Client: An aspartate lies among the strands of this site, beside a histidine and near several threonines. The target is a GNAT family acetyltransferase from Bacillales: MNKVEENYLNDGYKKYVGSDLDIFYSIKKCEHAGVCARGNAEVFNPKRRPWILPDNGEANQVMKVIDACPSGALGYIKKEDSEKVTFLKGENRFYLENDEGQLIAEITFTTPNPAIFIIDHTFVDPSLRGKGIAQSLVKEVVTKARAEDRKILPLCPFAKLEFERKEEYADVWKR

The starting minibinder is: FDIDDFDLSDLRPEIEEIVRKEYRENWRRPYEYYLRRGGPREEREFKRSFRRWVRALREVLGQ

Structure prediction before any mutation:
């Protein structure tokens, strides 16, 4: 975990994960200026749960909206290009291969009916640990579930912990 | 792992078909990678995960 993120979490900020940026929000510091909702209602929607969806807006525009926050209640961490990964897609999986064609990361899910994904397996090669790859794999399934109006049963222990820790996944969590 | 090591005899035919399809398509490949890099502990945990998944599939599909 980088030191900037540690500082946000230690100061009581909640983390909302995105593909290009993570957004941090402190209810304690919020002055309810409304700048964020006026700046991008698709990303910041107070009537929705989760009320912040980082990927619903263009990253540069979202950063400008957050920079305009007068109270410091909002923060962000932009992901480096080396931290961004484009996964290969299968019918019921997202994955990565190395240059030799060997599988180095994968998430699999089952579609037992039109309403549900079951996340059954998450794998990341040990050499890739600490880069947020497993978190990004779960995010891919969440994004697909939202697009297809599905809920997710996160059976995989890693995925279950992600859903428990991240408020932004609450809209698709099948308890 | 071999799918015949698992007792699937109590599943409805349509659920067993899903289990065998998912085994071929999405469970064999990760098992081979775990076996290559892991030991008996990782294999046991992988098989436990498969059993948990079969149980969840039964519950979602009403068996």
């Amino acid at each position: 975990m980088n030191k900037v993120e540690e500082n946000y979490l230690n100061d009581g900020y909640k983390k909302y994960v995105g593909s290009d940026l993570d957004i941090f929000y402190s209810i304690k510091k919020c002055e309810h200026a409304g700048v964020c909702a006026r700046g991008n209602a698709e990303v910041f929607n107070p009537k929705r749960r989760p009320w912040i969806l980082p990927d619903n807006g263009e990253a540069n525009q979202v950063m400008k909206v957050i920079d305009a926050c007068p109270s410091g209640a909002l923060g962000y961490i932009k992901k480096e290009d080396s931290e961004k990964v484009t996964f290969l897609k299968g019918e019921n999986r997202f994955y990565l291969e190395n240059d030799e064609g060997q599988l180095i990361a994968e998430i699999t899910f089952t579609t037992p009916n039109p309403a549900i994904f079951i996340i059954d397996h998450t794998f990341v090669d040990p050499s890739l640990r600490g880069k947020g790859i497993a978190q990004s794999l779960v995010k891919e399934v969440v994004t697909k579930a939202r697009a297809e109006d599905r809920k997710i049963l996160p059976l995989c222990p890693f995925a279950k912990l992600e859903f428990e820790r991240k408020e932004e996944y609450a809209d698709v969590w099948k308890r | 792992f071999d799918i015949d090591d698992f007792d699937l005899s109590d599943l409805r035919p349509e659920i067993e078909e899903i289990v065998r399809k998912e085994y071929r398509e999405n469970w064999r490949r990760p098992y081979e990678y775990y076996l290559r890099r892991g030991g008996p502990r990782e294999e046991r945990e992988f098989k436990r995960s498969f059993r948990r998944w079969v149980r969840a599939l039964r519950e979602v599909l009403g068996q």

Consultant: Every structure here, and every gain, loss or tie, is a computed estimate rather than a measurement. Each design is made from the best so far, the parent, and only improvements carry forward.

Client: Binder Phe46 rests against target His121. Would you expect Phe46→Trp to help engagement?

Consultant: No, predicted engagement seems unaffected. Tryptophan keeps that contact, and binder Tyr34 gains a hydrogen bond to His121 without evident benefit.

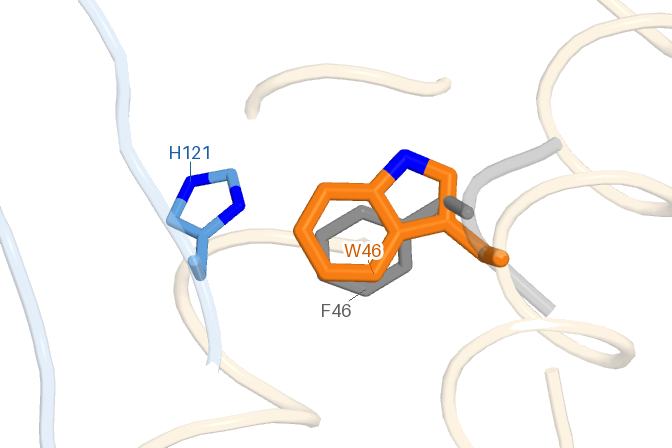
Phe46→Trp beside His121, with the old side chain gray, the new one orange and target residues blue. These views use one predicted model apiece and draw its polar contacts as dashes; the text goes by what most predictions agree on, which may be fewer bonds.

Client: Binder Pro30 also touches target His121. Is Pro30→Gln better, worse or equivalent?

Consultant: A better binder, as modelled, and the new parent. Glutamine retains the contact and hydrogen-bonds to target Thr108, which proline's side chain cannot do. It may also suit the first helix better.

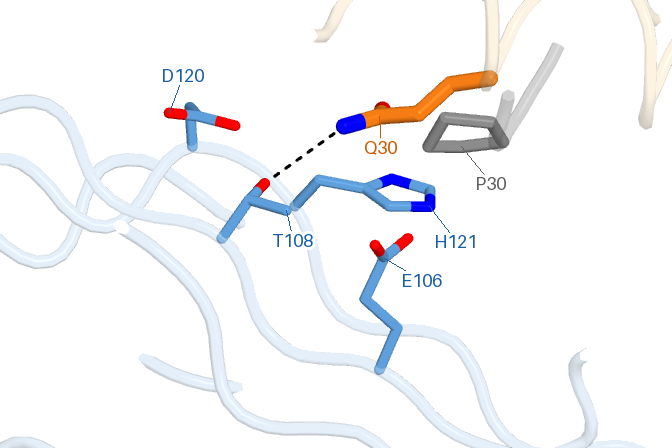
Pro30→Gln with target Thr108 and His121.

Client: Binder Arg28 has no lasting target contact. Say we engineer Arg28→Glu: gain, loss or no real change?

Consultant: No real change is predicted. Glutamate finds no partner either, which probably explains why reversing the charge is tolerated.

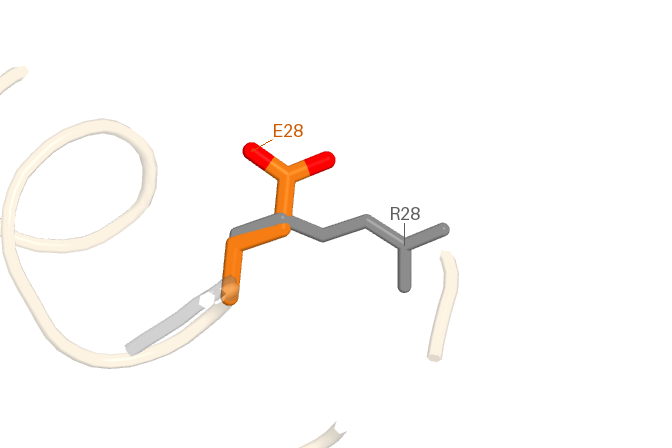
Arg28→Glu, with no target residue close enough to draw.

Client: Binder Val60, in the second helix, meets target Pro112 and Ile116. Is Val60→Phe expected to keep, gain or lose binding?

Consultant: It is expected to keep it. The binder shifts, setting the ring against target Ile116 and Lys174, while binder Arg29 loses its salt bridge to target Glu106. Gains and losses may cancel.

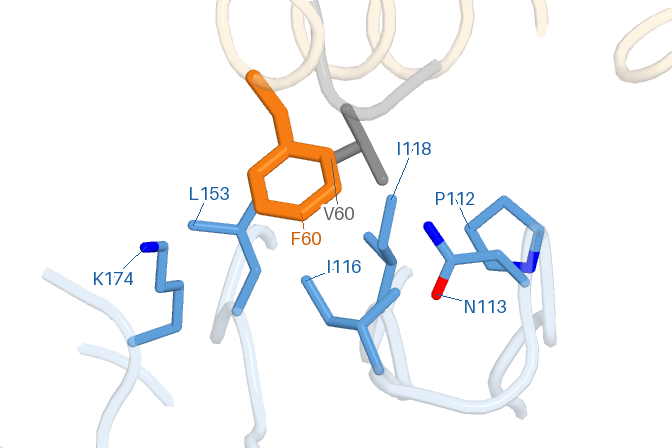
Val60→Phe with target Pro112, Ile116 and Lys174.

Client: Binder Lys21 grazes target Glu91. True or false: Lys21→Met binds less well than the parent.

Consultant: False; it is predicted to bind just as well. Methionine makes no steady contact, but there seems little to lose.

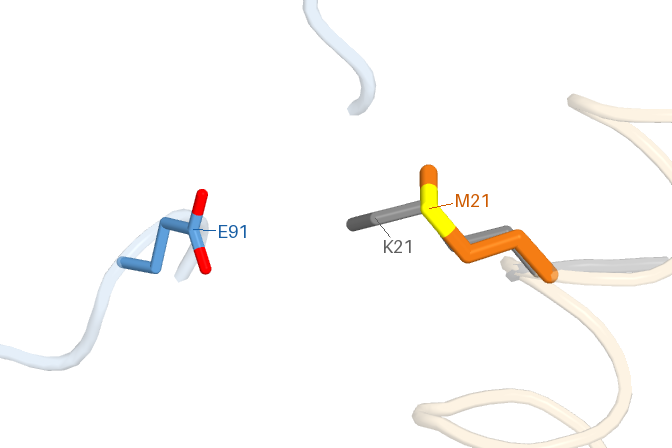
Lys21→Met near target Glu91.

Client: Binder Gln30 hydrogen-bonds to target Thr108 and touches His121. Does Gln30→Arg outperform the parent?

Consultant: No, they are predicted to perform alike. Arginine trades the Thr108 bond for a salt bridge to target Asp120 and a hydrogen bond to His121, apparently an even exchange. Glutamine stays.

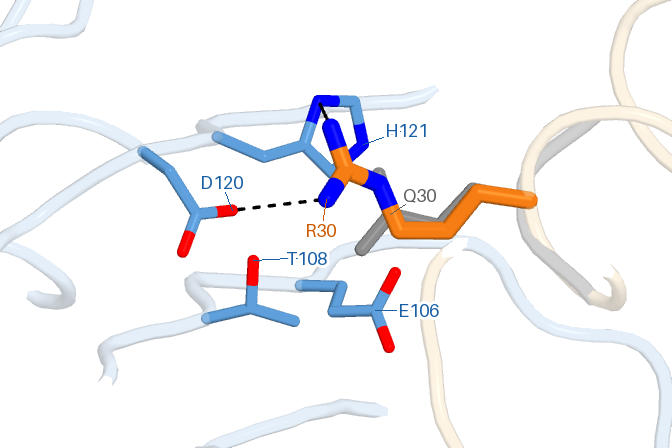
Gln30→Arg with target Thr108, Asp120 and His121.

Client: Binder Glu22 touches target Thr110, while binder Arg29 pairs with target Glu106 near the like-charged Arg93. Should Glu22→Leu with Arg29→Trp help engagement?

Consultant: No, they are predicted to hinder it greatly. Leucine contacts target Thr110 and Pro112, and tryptophan lies against Arg93, but the salt bridge disappears. Greasy contacts may be poor substitutes on this polar surface, though neither mutation can be blamed alone.

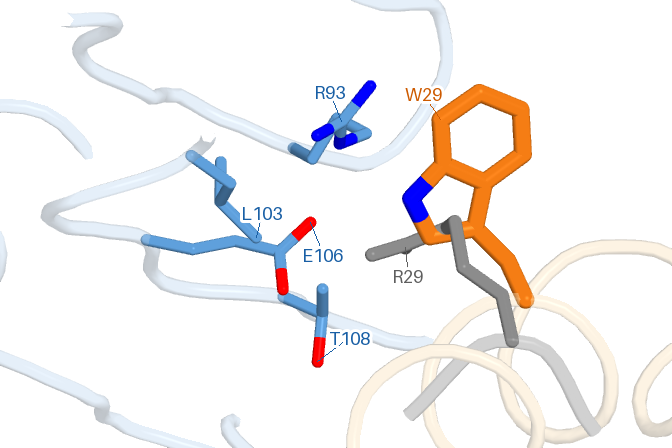
Arg29→Trp with target Arg93, Leu103 and Glu106.

Client: Take binder Lys21, grazing target Glu91, and binder Arg29, paired with target Glu106. How do you evaluate Lys21→Gly with Arg29→Tyr?

Consultant: A worse binder, by prediction. Neither new residue holds a target contact, and binder Gln30 switches its hydrogen bond from target Thr108 to Glu106. The lost salt bridge could be responsible, as could glycine loosening the helix.

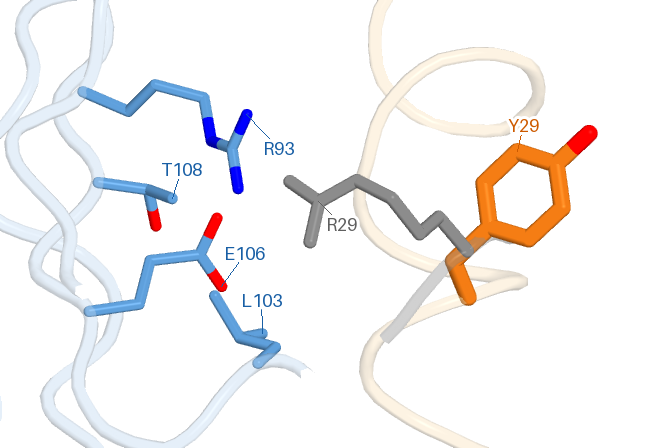
Arg29→Tyr with target Arg93, Glu106 and Thr108.

Client: Binder Asn26 sits against target Thr108. With Asn26→His, is there a gain, a loss or no real change?

Consultant: No real change in computed binding. Histidine makes the same contact, and its ring seems to add nothing.

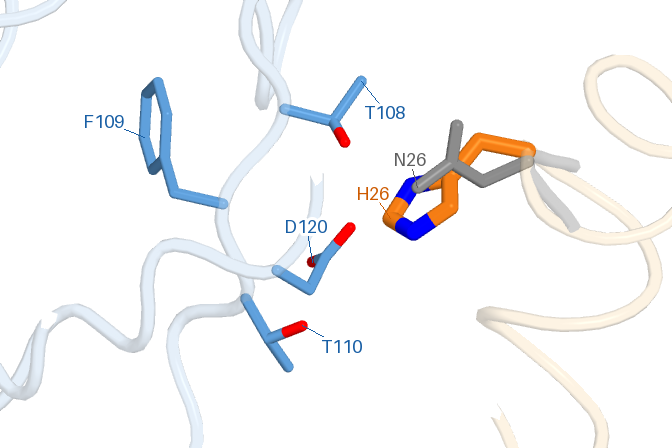
Asn26→His with target Thr108, Thr110 and Asp120.

Client: Back to binder Lys21, at the edge of target Glu91. Should Lys21→Tyr keep, gain or lose binding?

Consultant: The prediction is that it keeps it. Tyrosine also only brushes Glu91, suggesting this position is peripheral in the present parent.

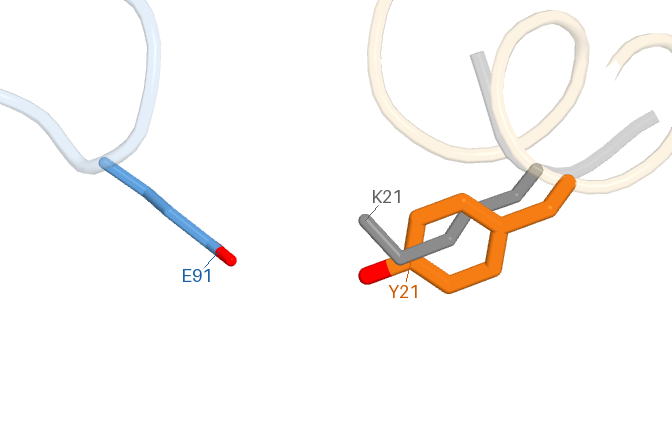
Lys21→Tyr near target Glu91.

Client: Binder Ala56 nestles against target Leu155. True or false: Ala56→Tyr binds less well than the parent.

Consultant: True, and the predicted loss is large. The binder cannot be placed reliably, so its new contacts are unknown. Plausibly, a ring cannot fit where alanine's methyl group does.

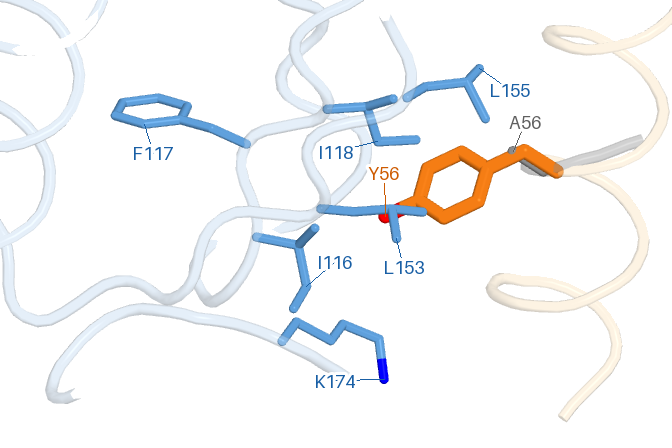
Ala56→Tyr laid onto the parent's pose, with target Ile116, Ile118, Leu153 and Leu155.

Client: Binder Trp53 hydrogen-bonds to target Thr110 and presses against both it and Leu155. Does Trp53→Asp outperform the parent?

Consultant: No, it is predicted to underperform badly. The binder sits differently, with aspartate touching Leu155 and forming a salt bridge to target Lys160. A short acid probably leaves space unfilled and is unwelcome near target Asp120.

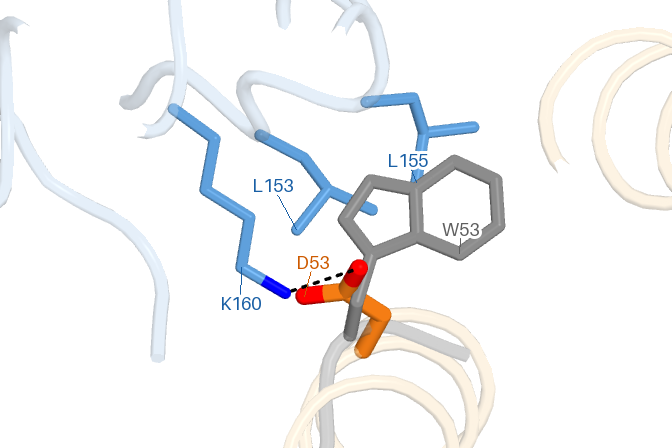
Trp53→Asp with target Leu153, Leu155 and Lys160, the parent laid onto the new pose.

Client: Binder Arg52 also leans on target Leu155. Would you expect Arg52→Phe to help?

Consultant: No, modelled engagement is about the same. Phenylalanine hardly reaches Leu155, while binder Tyr33 meets target Leu103 and hydrogen-bonds to its backbone, perhaps compensating.

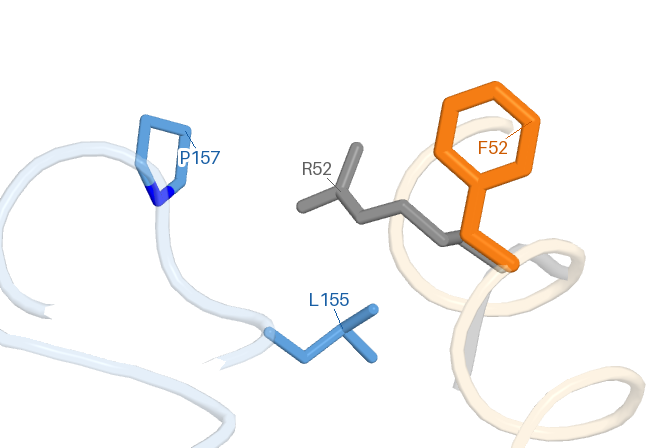
Arg52→Phe with target Leu155 and Pro157.

Client: Binder Ile3 lies in a loop without steady target contact, and binder Trp53 meets target Thr110 and Leu155. Is Ile3→Leu with Trp53→Arg better, worse or equivalent?

Consultant: A better binder in the predictions, so both mutations enter the parent. Leu3 remains free of the target, while Arg53 keeps the Leu155 contact and forms a salt bridge with target Asp120. Binder Lys21 now pairs with target Glu91, and binder Glu22 hydrogen-bonds to target Asn92, though it also lies near the like-charged Asp120. Arginine's reach and charge are a plausible explanation, but no design separates the two mutations.

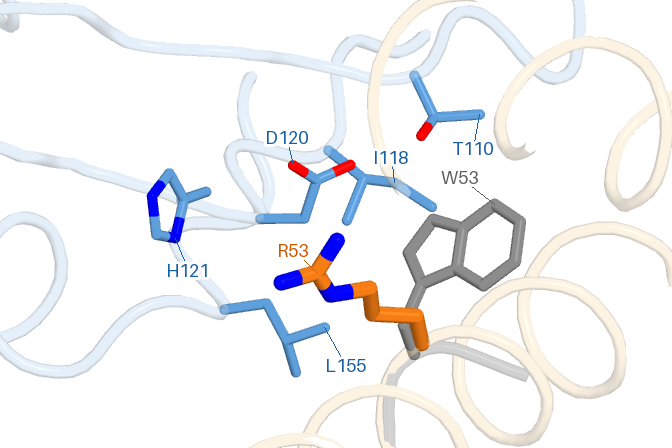
Trp53→Arg with target Thr110, Asp120 and Leu155.

Client: Binder Val60 still touches target Pro112 and Ile116. Say we engineer Val60→Tyr: gain, loss or no real change?

Consultant: A predicted loss. Tyrosine keeps both contacts and hydrogen-bonds to target Asn113, so the contacts don't explain it. Size alone is a doubtful cause, since phenylalanine is tolerated in the earlier parent.

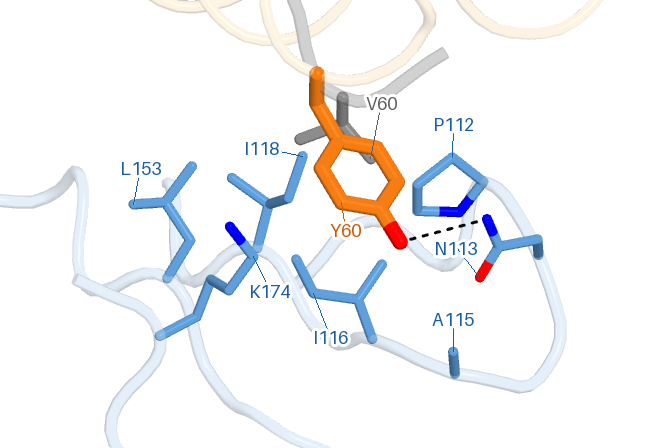
Val60→Tyr with target Pro112, Asn113 and Ile116.

Client: Binder Gln30 bonds to target Thr108, and binder Arg53 pairs with target Asp120. Is Gln30→Tyr with Arg53→Phe expected to keep, gain or lose binding?

Consultant: It is expected to lose a great deal. Tyrosine touches target His121, and phenylalanine touches Thr110, Asp120 and Leu155, but the hydrogen bond and salt bridge are gone, as is binder Lys21's pairing with target Glu91. Losing polar partners probably matters, though each mutation's share is unknown.

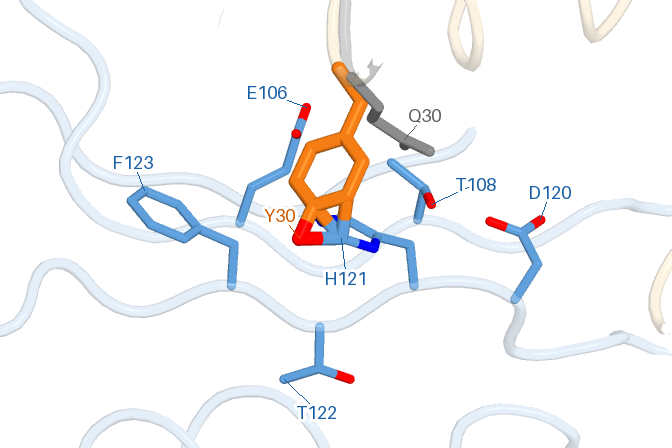
Gln30→Tyr with target Thr108, Asp120 and His121.

Client: Binder Glu22 bonds to target Asn92, touches Thr110 and sits near Asp120. Does Glu22→Gln outperform the parent?

Consultant: Yes, it is predicted to, and it becomes the parent. Glutamine gives up Asn92 but hydrogen-bonds to target Thr110, Asp120 and the backbone of Phe109, while binder Trp27 regains contact with Asp120. The amide likely helps by removing repulsion and supplying a hydrogen-bond donor at nearly the same size.

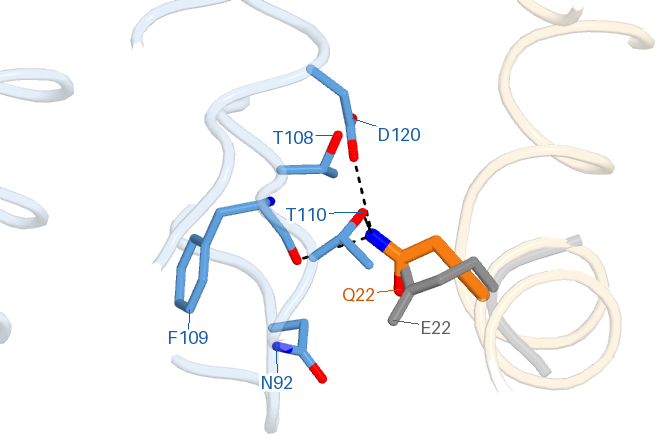
Glu22→Gln with target Asn92, Phe109, Thr110 and Asp120.

Client: Binder Ile18 rests on target Pro112. Would Ile18→Trp help engagement?

Consultant: No, it is predicted to hinder it severely. Tryptophan spreads across target Thr110, Thr111 and Pro112, but binder Gln22 loses its bonds to target Phe109 and Thr110, and binder Lys21 loses its salt bridge. The bulk seems to displace its neighbours.

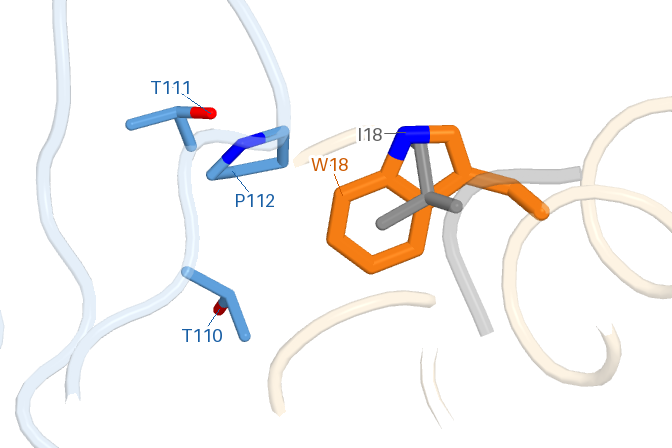
Ile18→Trp with target Thr110, Thr111 and Pro112.

Client: Binder Gln22 bonds to target Phe109, Thr110 and Asp120. Evaluate Gln22→Trp: better, worse or equivalent?

Consultant: A far worse binder, as computed. Tryptophan lies against target Asn92 and Thr110 without those hydrogen bonds, and binder Ile18 leaves target Pro112. Covering this patch apparently cannot replace satisfying its polar groups.

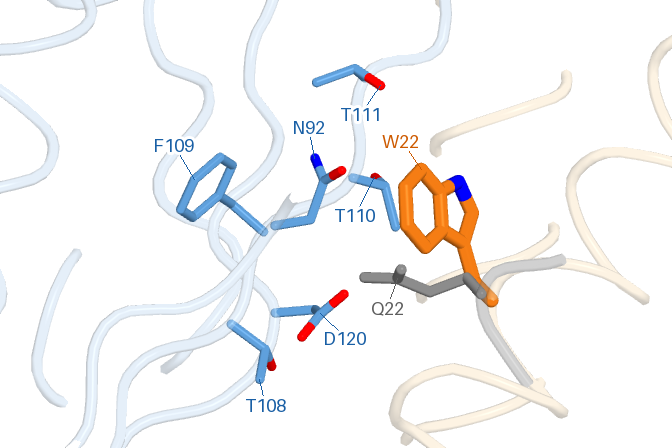
Gln22→Trp with target Asn92, Phe109, Thr110 and Asp120.

Client: Which design is best overall?

Consultant: The one carrying Ile3→Leu, Glu22→Gln, Pro30→Gln and Trp53→Arg. It is predicted to bind far better than the start, with a confidently modelled interface: FDLDDFDLSDLRPEIEEIVRKQYRENWRRQYEYYLRRGGPREEREFKRSFRRRVRALREVLGQ

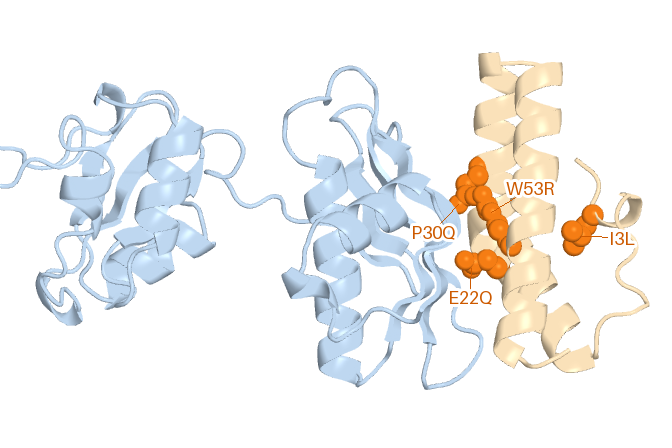
The final complex, target pale blue and binder pale orange, with side chains that differ from the start as orange spheres.

Client: So what does this target want from a binder?

Consultant: The predictions favor hydrogen-bond donors facing target Thr108, Thr110 and Asp120. On the binder, that means glutamine at 22, glutamine or arginine at 30, and probably arginine at 53. Binder Arg29 seems worth keeping opposite target Glu106, although its replacements come only in paired mutations.

Beside this polar centre, they favor modest nonpolar side chains: binder Ala56 against target Leu155, and binder Ile18 and Val60 around target Pro112, along with the unvaried Leu57 and Leu61. Binder positions 21, 26, 28, 46 and 52 tolerate their single mutations without benefit.

They disfavor acids near target Asp120, tryptophan at binder 18 or 22, and tyrosine at 56 or 60. No design that introduces an aromatic ring improves predicted binding, so match the polar groups before adding bulk.